A nanobody against a RelE/ParE family toxin

Our starting design is a nanobody that sits against a type II toxin-antitoxin system toxin of the RelE/ParE family, from Bacillota, using all three CDRs and part of its framework. Every structure and outcome here is computed rather than measured, with binding judged from the predicted interface.

The target, possibly one domain of the protein: MDRIKIYKPPDGPAQTAEFIEGLEPKLRDKVIRQILYLSRMSPAELREPHYKHFSIEKYQSLYELRERGRVVVRIIFTPCPNGDYLLLHAFVKRQKRDTEKALEHSLRLLASLWDHPEYAVEYIVKEENRK

The starting nanobody, numbered sequentially rather than by an antibody scheme: QVQLVESGGGLVQAGGSLRLSCAASGRSISNYVLAWFRQAPGKEREFVAAVFWNGPTLYADSVKGRFTISRDNAKNTVFLQMNSLKPEDTAVYYCAALEYLTGSSKPPLKNYWGQGTQVTVSS

Backbone model:
Amino acid sequence: MDRIKIYKPPDGPAQTAEFIEGLEPKLRDKVIRQILYLSRMSPAELREPHYKHFSIEKYQSLYELRERGRVVVRIIFTPCPNGDYLLLHAFVKRQKRDTEKALEHSLRLLASLWDHPEYAVEYIVKEENRK
Amino acid sequence: QVQLVESGGGLVQAGGSLRLSCAASGRSISNYVLAWFRQAPGKEREFVAAVFWNGPTLYADSVKGRFTISRDNAKNTVFLQMNSLKPEDTAVYYCAALEYLTGSSKPPLKNYWGQGTQVTVSS
């Protein structure tokens, strides 16, 4: 997907991509569409209800994509200087503490790019997702 | 290409202060995430602090409240103000710049590292 990168370590899956692929088809399609919209926006255009920028100093590099269906889906991402977005971590939000855990985890993933910049790869949507 | 040169290291007494500088050349740092790392002999390199291209900062827990990272894009320079230094802060300090998705290229992100500057904190 143009201008969308995703975090993928070599010895593991792209967690966010596999999370999206495992959603119920209707919710999955809504999430993929929202990522397509993201790919066409600048950070200044990102607004509720589908996007949040975190105001707490520690997390100010991070944004959240928001969708819902039978479950509440969140995707933590960060804007890049070239206009790309890097998807870091996806989760089902059930409790308030889930967001803090995801933000802390996402900061660790960002930190790993200092030693492993190759972990930021192009996001590819599987064609079979229509099923 | 980005070349990074650190300066300001030296010997200091515990409780003292140092200010490290990292001069960048070749390209503007305005679109990079900039960081300081450190490595003590026989240990793995560890993260110290970072400042993002759009302002946010991040610190390792071990230095939070004592160290301050800053950047001056006009001077193409990043700084680390180190206060309340402890013997455990003794290390070679490295400046780093992450080419954080600055191009549309398929190749992985690139990072750039300085040569390092020695900081020694005596008890």
């Amino acid at each position: 997907m143009d201008r969308i990168k995703i975090y993928k370590p070599p010895d593991g899956p792209a967690q966010t991509a596999e999370f999206i692929e495992g959603l119920e088809p209707k919710l999955r399609d809504k999430v993929i569409r929202q990522i397509l919209y993201l790919s066409r926006m600048s950070p200044a255009e990102l607004r509720e209800p589908h996007y949040k920028h975190f105001s707490i100093e520690k997390y100010q590099s991070l944004y959240e994509l928001r969708e819902r269906g039978r479950v509440v889906v969140r995707i933590i991402f960060t804007p890049c200087p070239n206009g790309d977005y890097l998807l870091l971590h996806a989760f089902v939000k059930r409790q308030k503490r889930d967001t803090e855990k995801a933000l802390e985890h996402s900061l660790r993933l960002l930190a790993s790019l200092w030693d492993h910049p190759e972990y930021a790869v192009e996001y590819i949507v599987k064609e079979e997702n229509r099923k | 290409q980005v070349q990074l040169v650190e300066s300001g290291g030296g010997l200091v007494q515990a409780g003292g202060s140092l200010r490290l500088s990292c001069a960048a050349s070749g390209r503007s740092i305005s679109n990079y995430v900039l960081a300081w790392f450190r490595q003590a002999p026989g240990k793995e390199r560890e993260f110290v602090a970072a400042v993002f291209w759009n302002g946010p900062t991040l610190y390792a827990d071990s230095v939070k409240g004592r160290f301050t990272i800053s950047r001056d894009n006009a001077k193409n320079t990043v700084f680390l103000q180190m206060n309340s230094l402890k013997p455990e802060d003794t290390a070679v300090y490295y400046c780093a710049a992450l080419e954080y998705l600055t191009g549309s290229s398929k190749p992985p992100l690139k990072n750039y590292w300085g040569q390092g500057t020695q900081v020694t904190v005596s008890s």

The binder's V33, A35, F37, A96 and L98 gather around the target's helical W114, and its R45 forms a salt bridge with D115 next door. The binder's W53 and Y100 lie against the target's C80 and P81, where a strand becomes a loop.

1. We begin in CDR3 with N to R at position 111, where the asparagine hydrogen-bonds to the backbone of the target's W114. The predicted interface is less stable than the starting one. No reliable pose emerges, but arginine may be too long for a bond made so close to the helix.

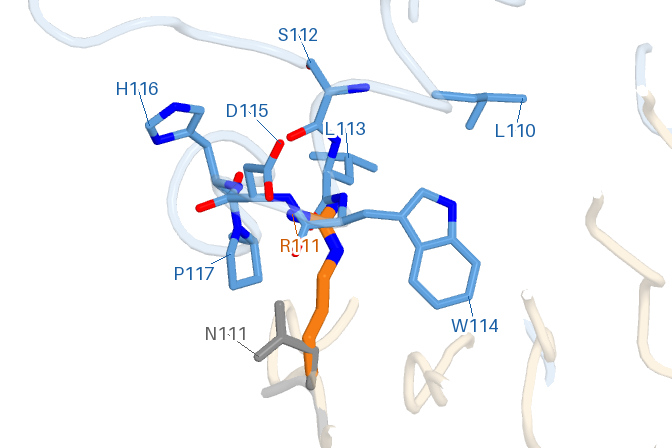
N to R at position 111, overlaid on the earlier pose near target L113, W114 and D115, with the old side chain gray, the new orange and the target blue. Here and below, any dashes link polar atoms that lie close in one sampled model; only those that persist from model to model count as bonds in the text.

2. Next comes W to V at position 53, a CDR2 residue resting on the target's C80 and P81. Swap in valine and we expect a weaker binder. Its placement is uncertain, though a small side chain presumably cannot cover what the broad ring does.

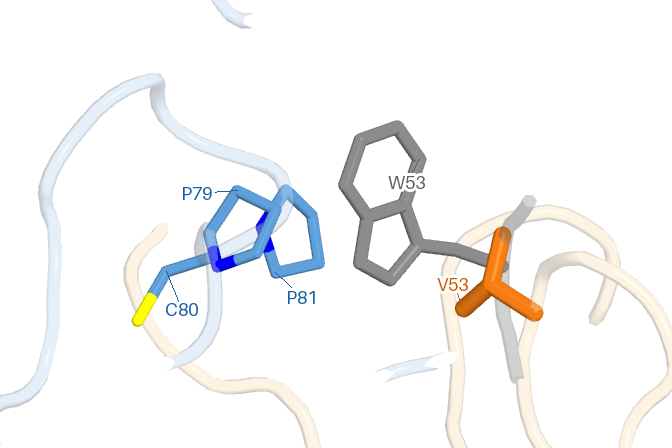
W to V at position 53, with target P79, C80 and P81.

3. Now take P to V at position 108, in CDR3, where proline touches the target's E118. The prediction is strongly favorable, and this becomes the current lead. Valine packs against the target's K5, A120 and V121, the binder's L109 and N111 gain contacts, and its K64 no longer sits near the like-charged target K58. Releasing proline's backbone constraint may let the loop settle onto these strands.

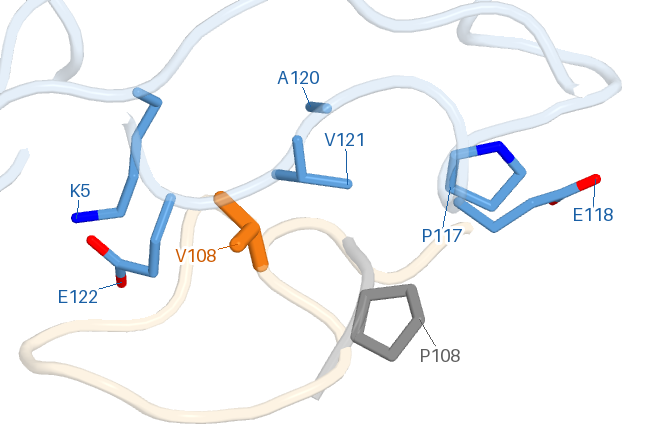
P to V at position 108, with target K5, E118, A120 and V121.

4. With Y to T at position 100, we change a CDR3 ring lying on the target's C80 and P81. The modelled hold loosens sharply compared with the current lead. Threonine touches C80 and N82 but misses P81, and the binder's P56 and L98 lose contacts too. Aromatic rings stack well on proline, which probably explains the cost.

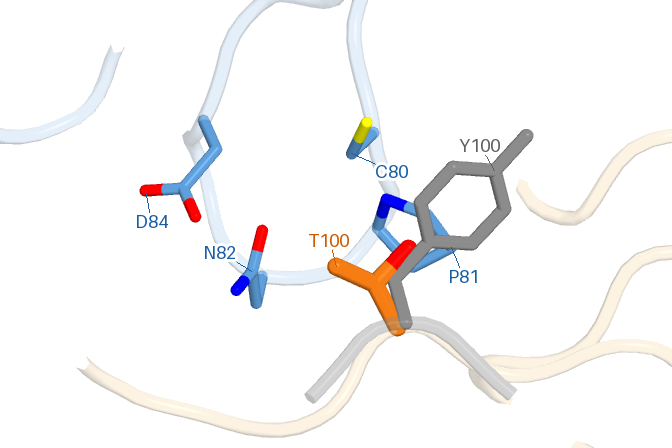
Y to T at position 100, with target C80, P81 and N82.

5. Consider L to N at position 98, where the CDR3 leucine packs against the target's L113 and W114. The computed interface is far less stable. There is no trustworthy pose to inspect, but a polar amide would plausibly be poorly satisfied against these hydrophobic side chains.

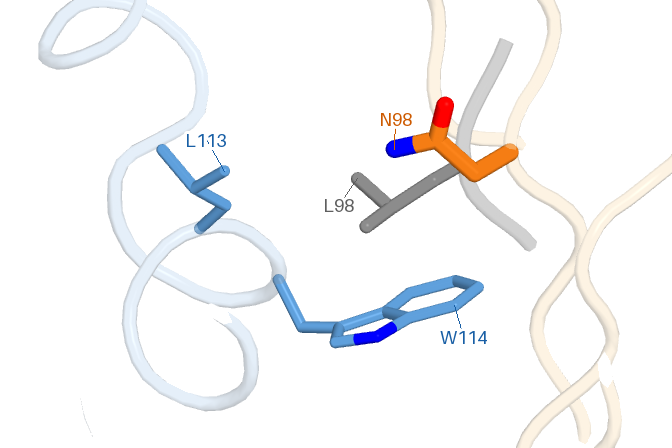
L to N at position 98, with target L113 and W114.

6. In CDR2 we try T to F at position 57, where threonine only grazes the target's E57. The binder comes out weaker in the prediction. Phenylalanine also just brushes E57, so the contacts do not explain the loss.

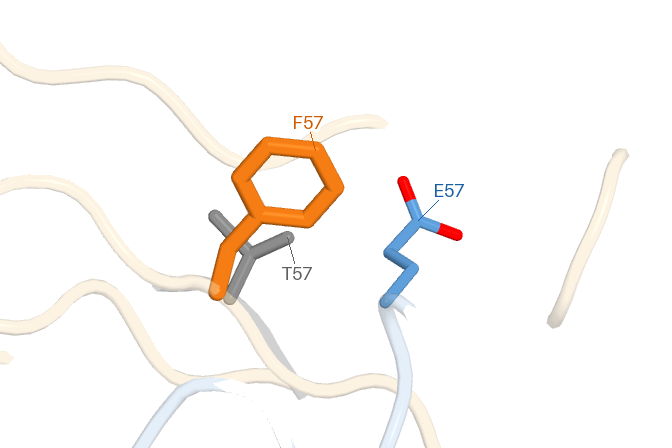
T to F at position 57, with target E57.

7. We return to the tyrosine on the target's C80 and P81, with Y to W at position 100. The predicted effect is about neutral, and we keep tyrosine. Tryptophan covers the same residues, suggesting that this site values an aromatic face, with little reward for a larger one.

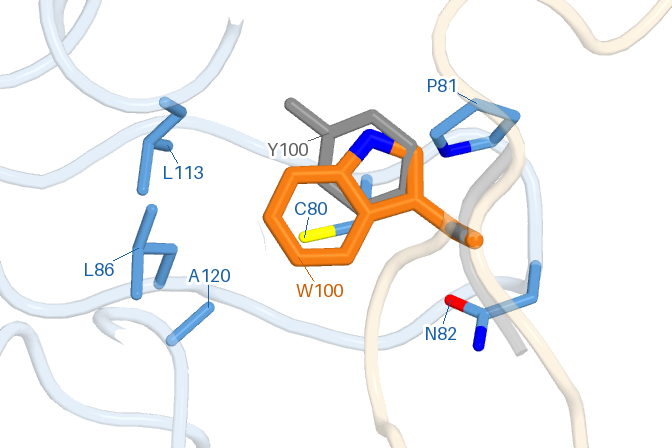
Y to W at position 100, with target C80, P81 and N82.

8. Next is L to M at position 98, again the leucine against the target's L113 and W114. The modelled hold tightens, and we carry methionine forward. It keeps both contacts, while the binder's N111 adds a hydrogen bond to the L113 backbone and packs on W114. A flexible, nonpolar chain may let its neighbors seat more closely.

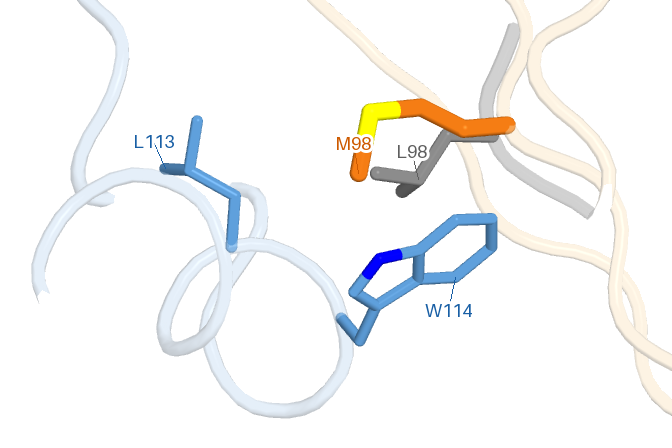
L to M at position 98, with target L113 and W114.

9. K to R at position 106 changes a CDR3 residue with no consistent target contact. The predicted interface is about as stable as before, so lysine stays. Arginine finds no steady partner either, and preserves the charge.

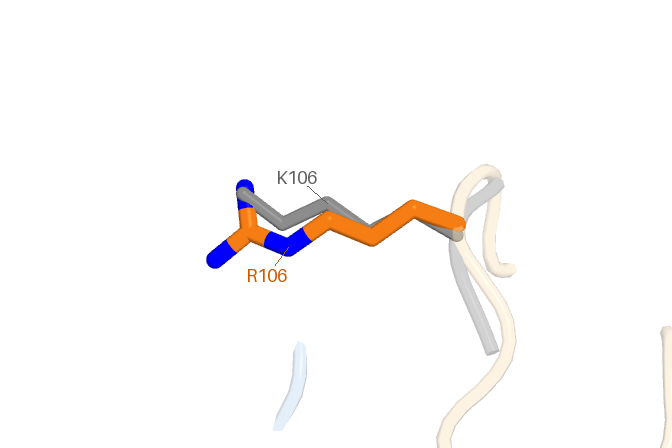
K to R at position 106, with no target residue near enough to draw.

10. T to S at position 102 alters a CDR3 residue that skims the target's N82. We expect binding much like that of the current lead, which stays. Serine skims N82 too, so the missing methyl group apparently contributes little.

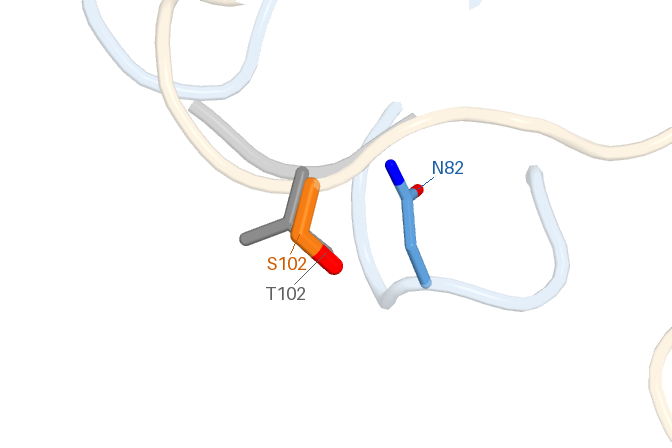
T to S at position 102, with target N82.

11. In CDR1 comes L to G at position 34, where leucine scarcely reaches the target's W114. The computed effect is negligible, and we keep leucine. Glycine makes no steady contact, but there was little to lose. This position usually faces a nanobody's core, so folding could still suffer.

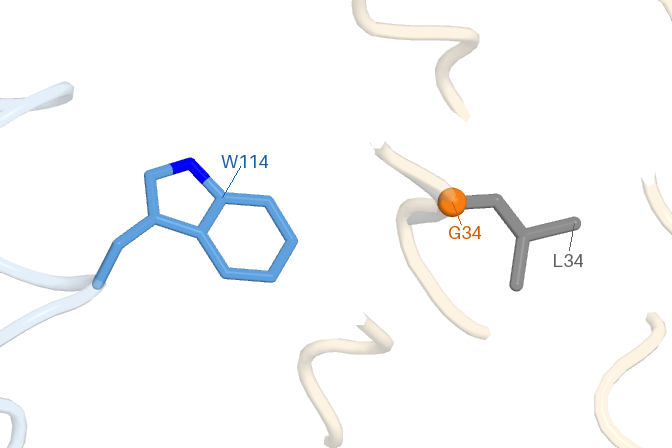
L to G at position 34, with target W114.

12. Now N to S at position 111. In the current lead, asparagine hydrogen-bonds to the backbone of the target's L113 and W114 and packs against W114 and P117. The predicted hold loosens. Serine retains only the bond to W114, probably because it is too short to do the rest.

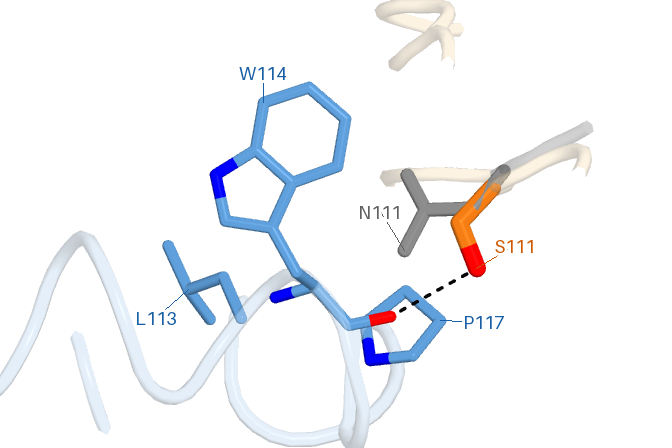
N to S at position 111, with target L113, W114 and P117.

13. We revisit N to R at position 111, now with V108 and M98 present and asparagine bonded to the backbone of both target L113 and W114. The modelled interface is much less stable, again without a dependable pose. Taken with serine, this suggests that asparagine's length and amide geometry suit the site.

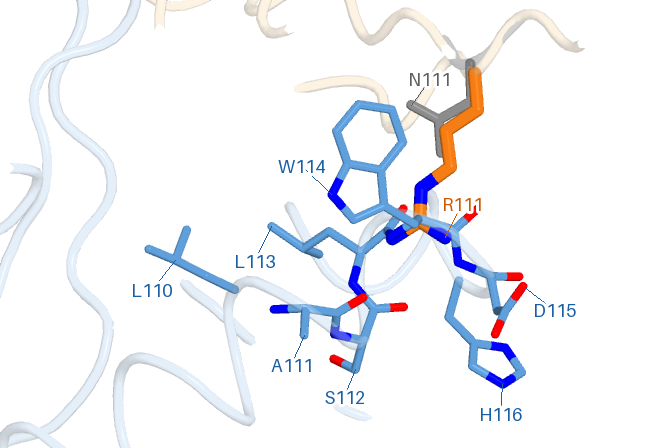
N to R at position 111, overlaid on the earlier pose near target L113, W114 and D115.

14. V to D at position 33 changes a CDR1 residue packed against the target's W114. Swap in aspartate and the binder is predicted to be stronger, giving us a new current lead. Aspartate still touches W114. Meanwhile the binder's W53 gains a hydrogen bond to the target's P79 backbone, its F52 packs on L110, and its Y100 reaches N82. No salt bridge appears, so the benefit may be indirect, through repositioned loops.

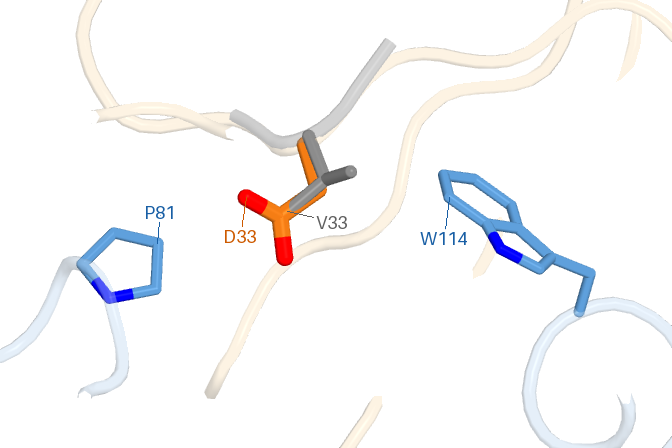
V to D at position 33, with target P81 and W114.

15. Nearby we try A to Y at position 35, where alanine also meets the target's W114. The prediction is strongly unfavorable. Tyrosine touches W114 and the binder's P107 reaches E118, but its D33 loses W114, its M98 loses L113, and its L101 loses a backbone hydrogen bond to N82. The large ring probably crowds the pocket around W114.

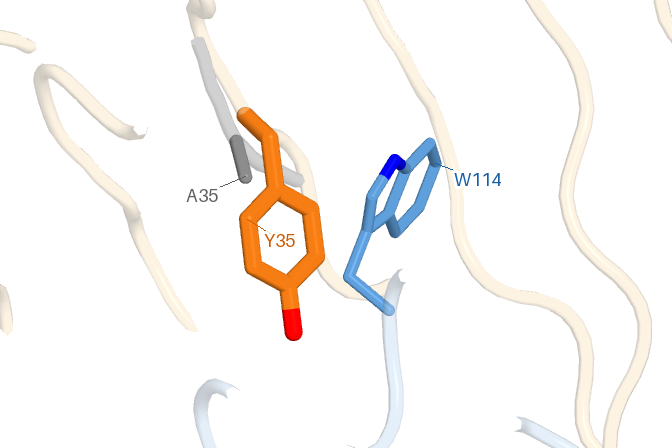
A to Y at position 35, with target W114.

16. M to A at position 98 shortens the side chain lying on the target's L113 and W114. The predicted hold is essentially unchanged, and methionine stays. Alanine keeps W114 and gives up L113, while the binder's D33 picks up P81, perhaps compensating. With D33 present, at least, nonpolar character seems to matter more here than size.

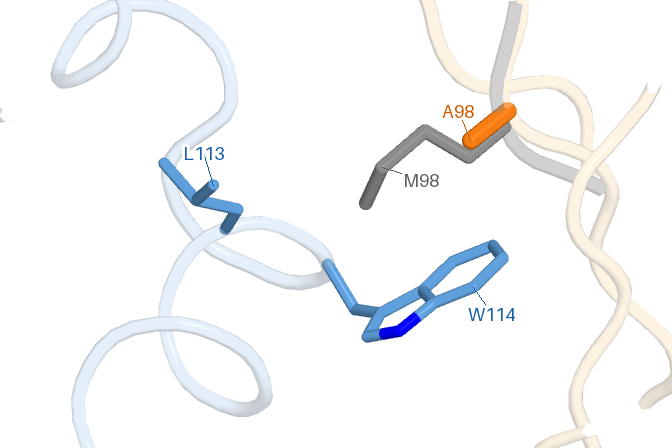
M to A at position 98, with target L113 and W114.

The best design overall carries three replacements: P to V at position 108, L to M at position 98 and V to D at position 33. It is predicted to bind far better than the start, with a confidently modelled interface.

Its sequence: QVQLVESGGGLVQAGGSLRLSCAASGRSISNYDLAWFRQAPGKEREFVAAVFWNGPTLYADSVKGRFTISRDNAKNTVFLQMNSLKPEDTAVYYCAAMEYLTGSSKPVLKNYWGQGTQVTVSS

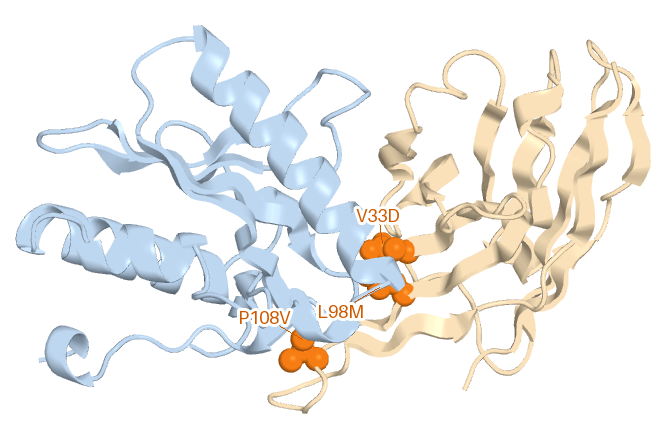
The whole final complex, with the target pale blue, the binder pale orange and the changed side chains as orange spheres.

So what does this target want? The predictions favor a close, mostly nonpolar pocket around its W114, with a small binder residue at 35, a nonpolar one at 98, and aspartate over valine at 33. They favor asparagine at binder position 111 to bond with the helix backbone, aromatic rings at 53 and 100 over the target's C80 and P81, and valine at 108 against its K5, A120 and V121. The salt bridge from binder R45 to target D115 persists, though no trial tests it.

On the binder, the predictions argue against bulk at 35, a polar amide at 98, small replacements at 53 or 100, serine or arginine at 111, and phenylalanine at 57. The replacements tried at 34, 102 and 106, which have little or no target contact, leave predicted binding much as it was.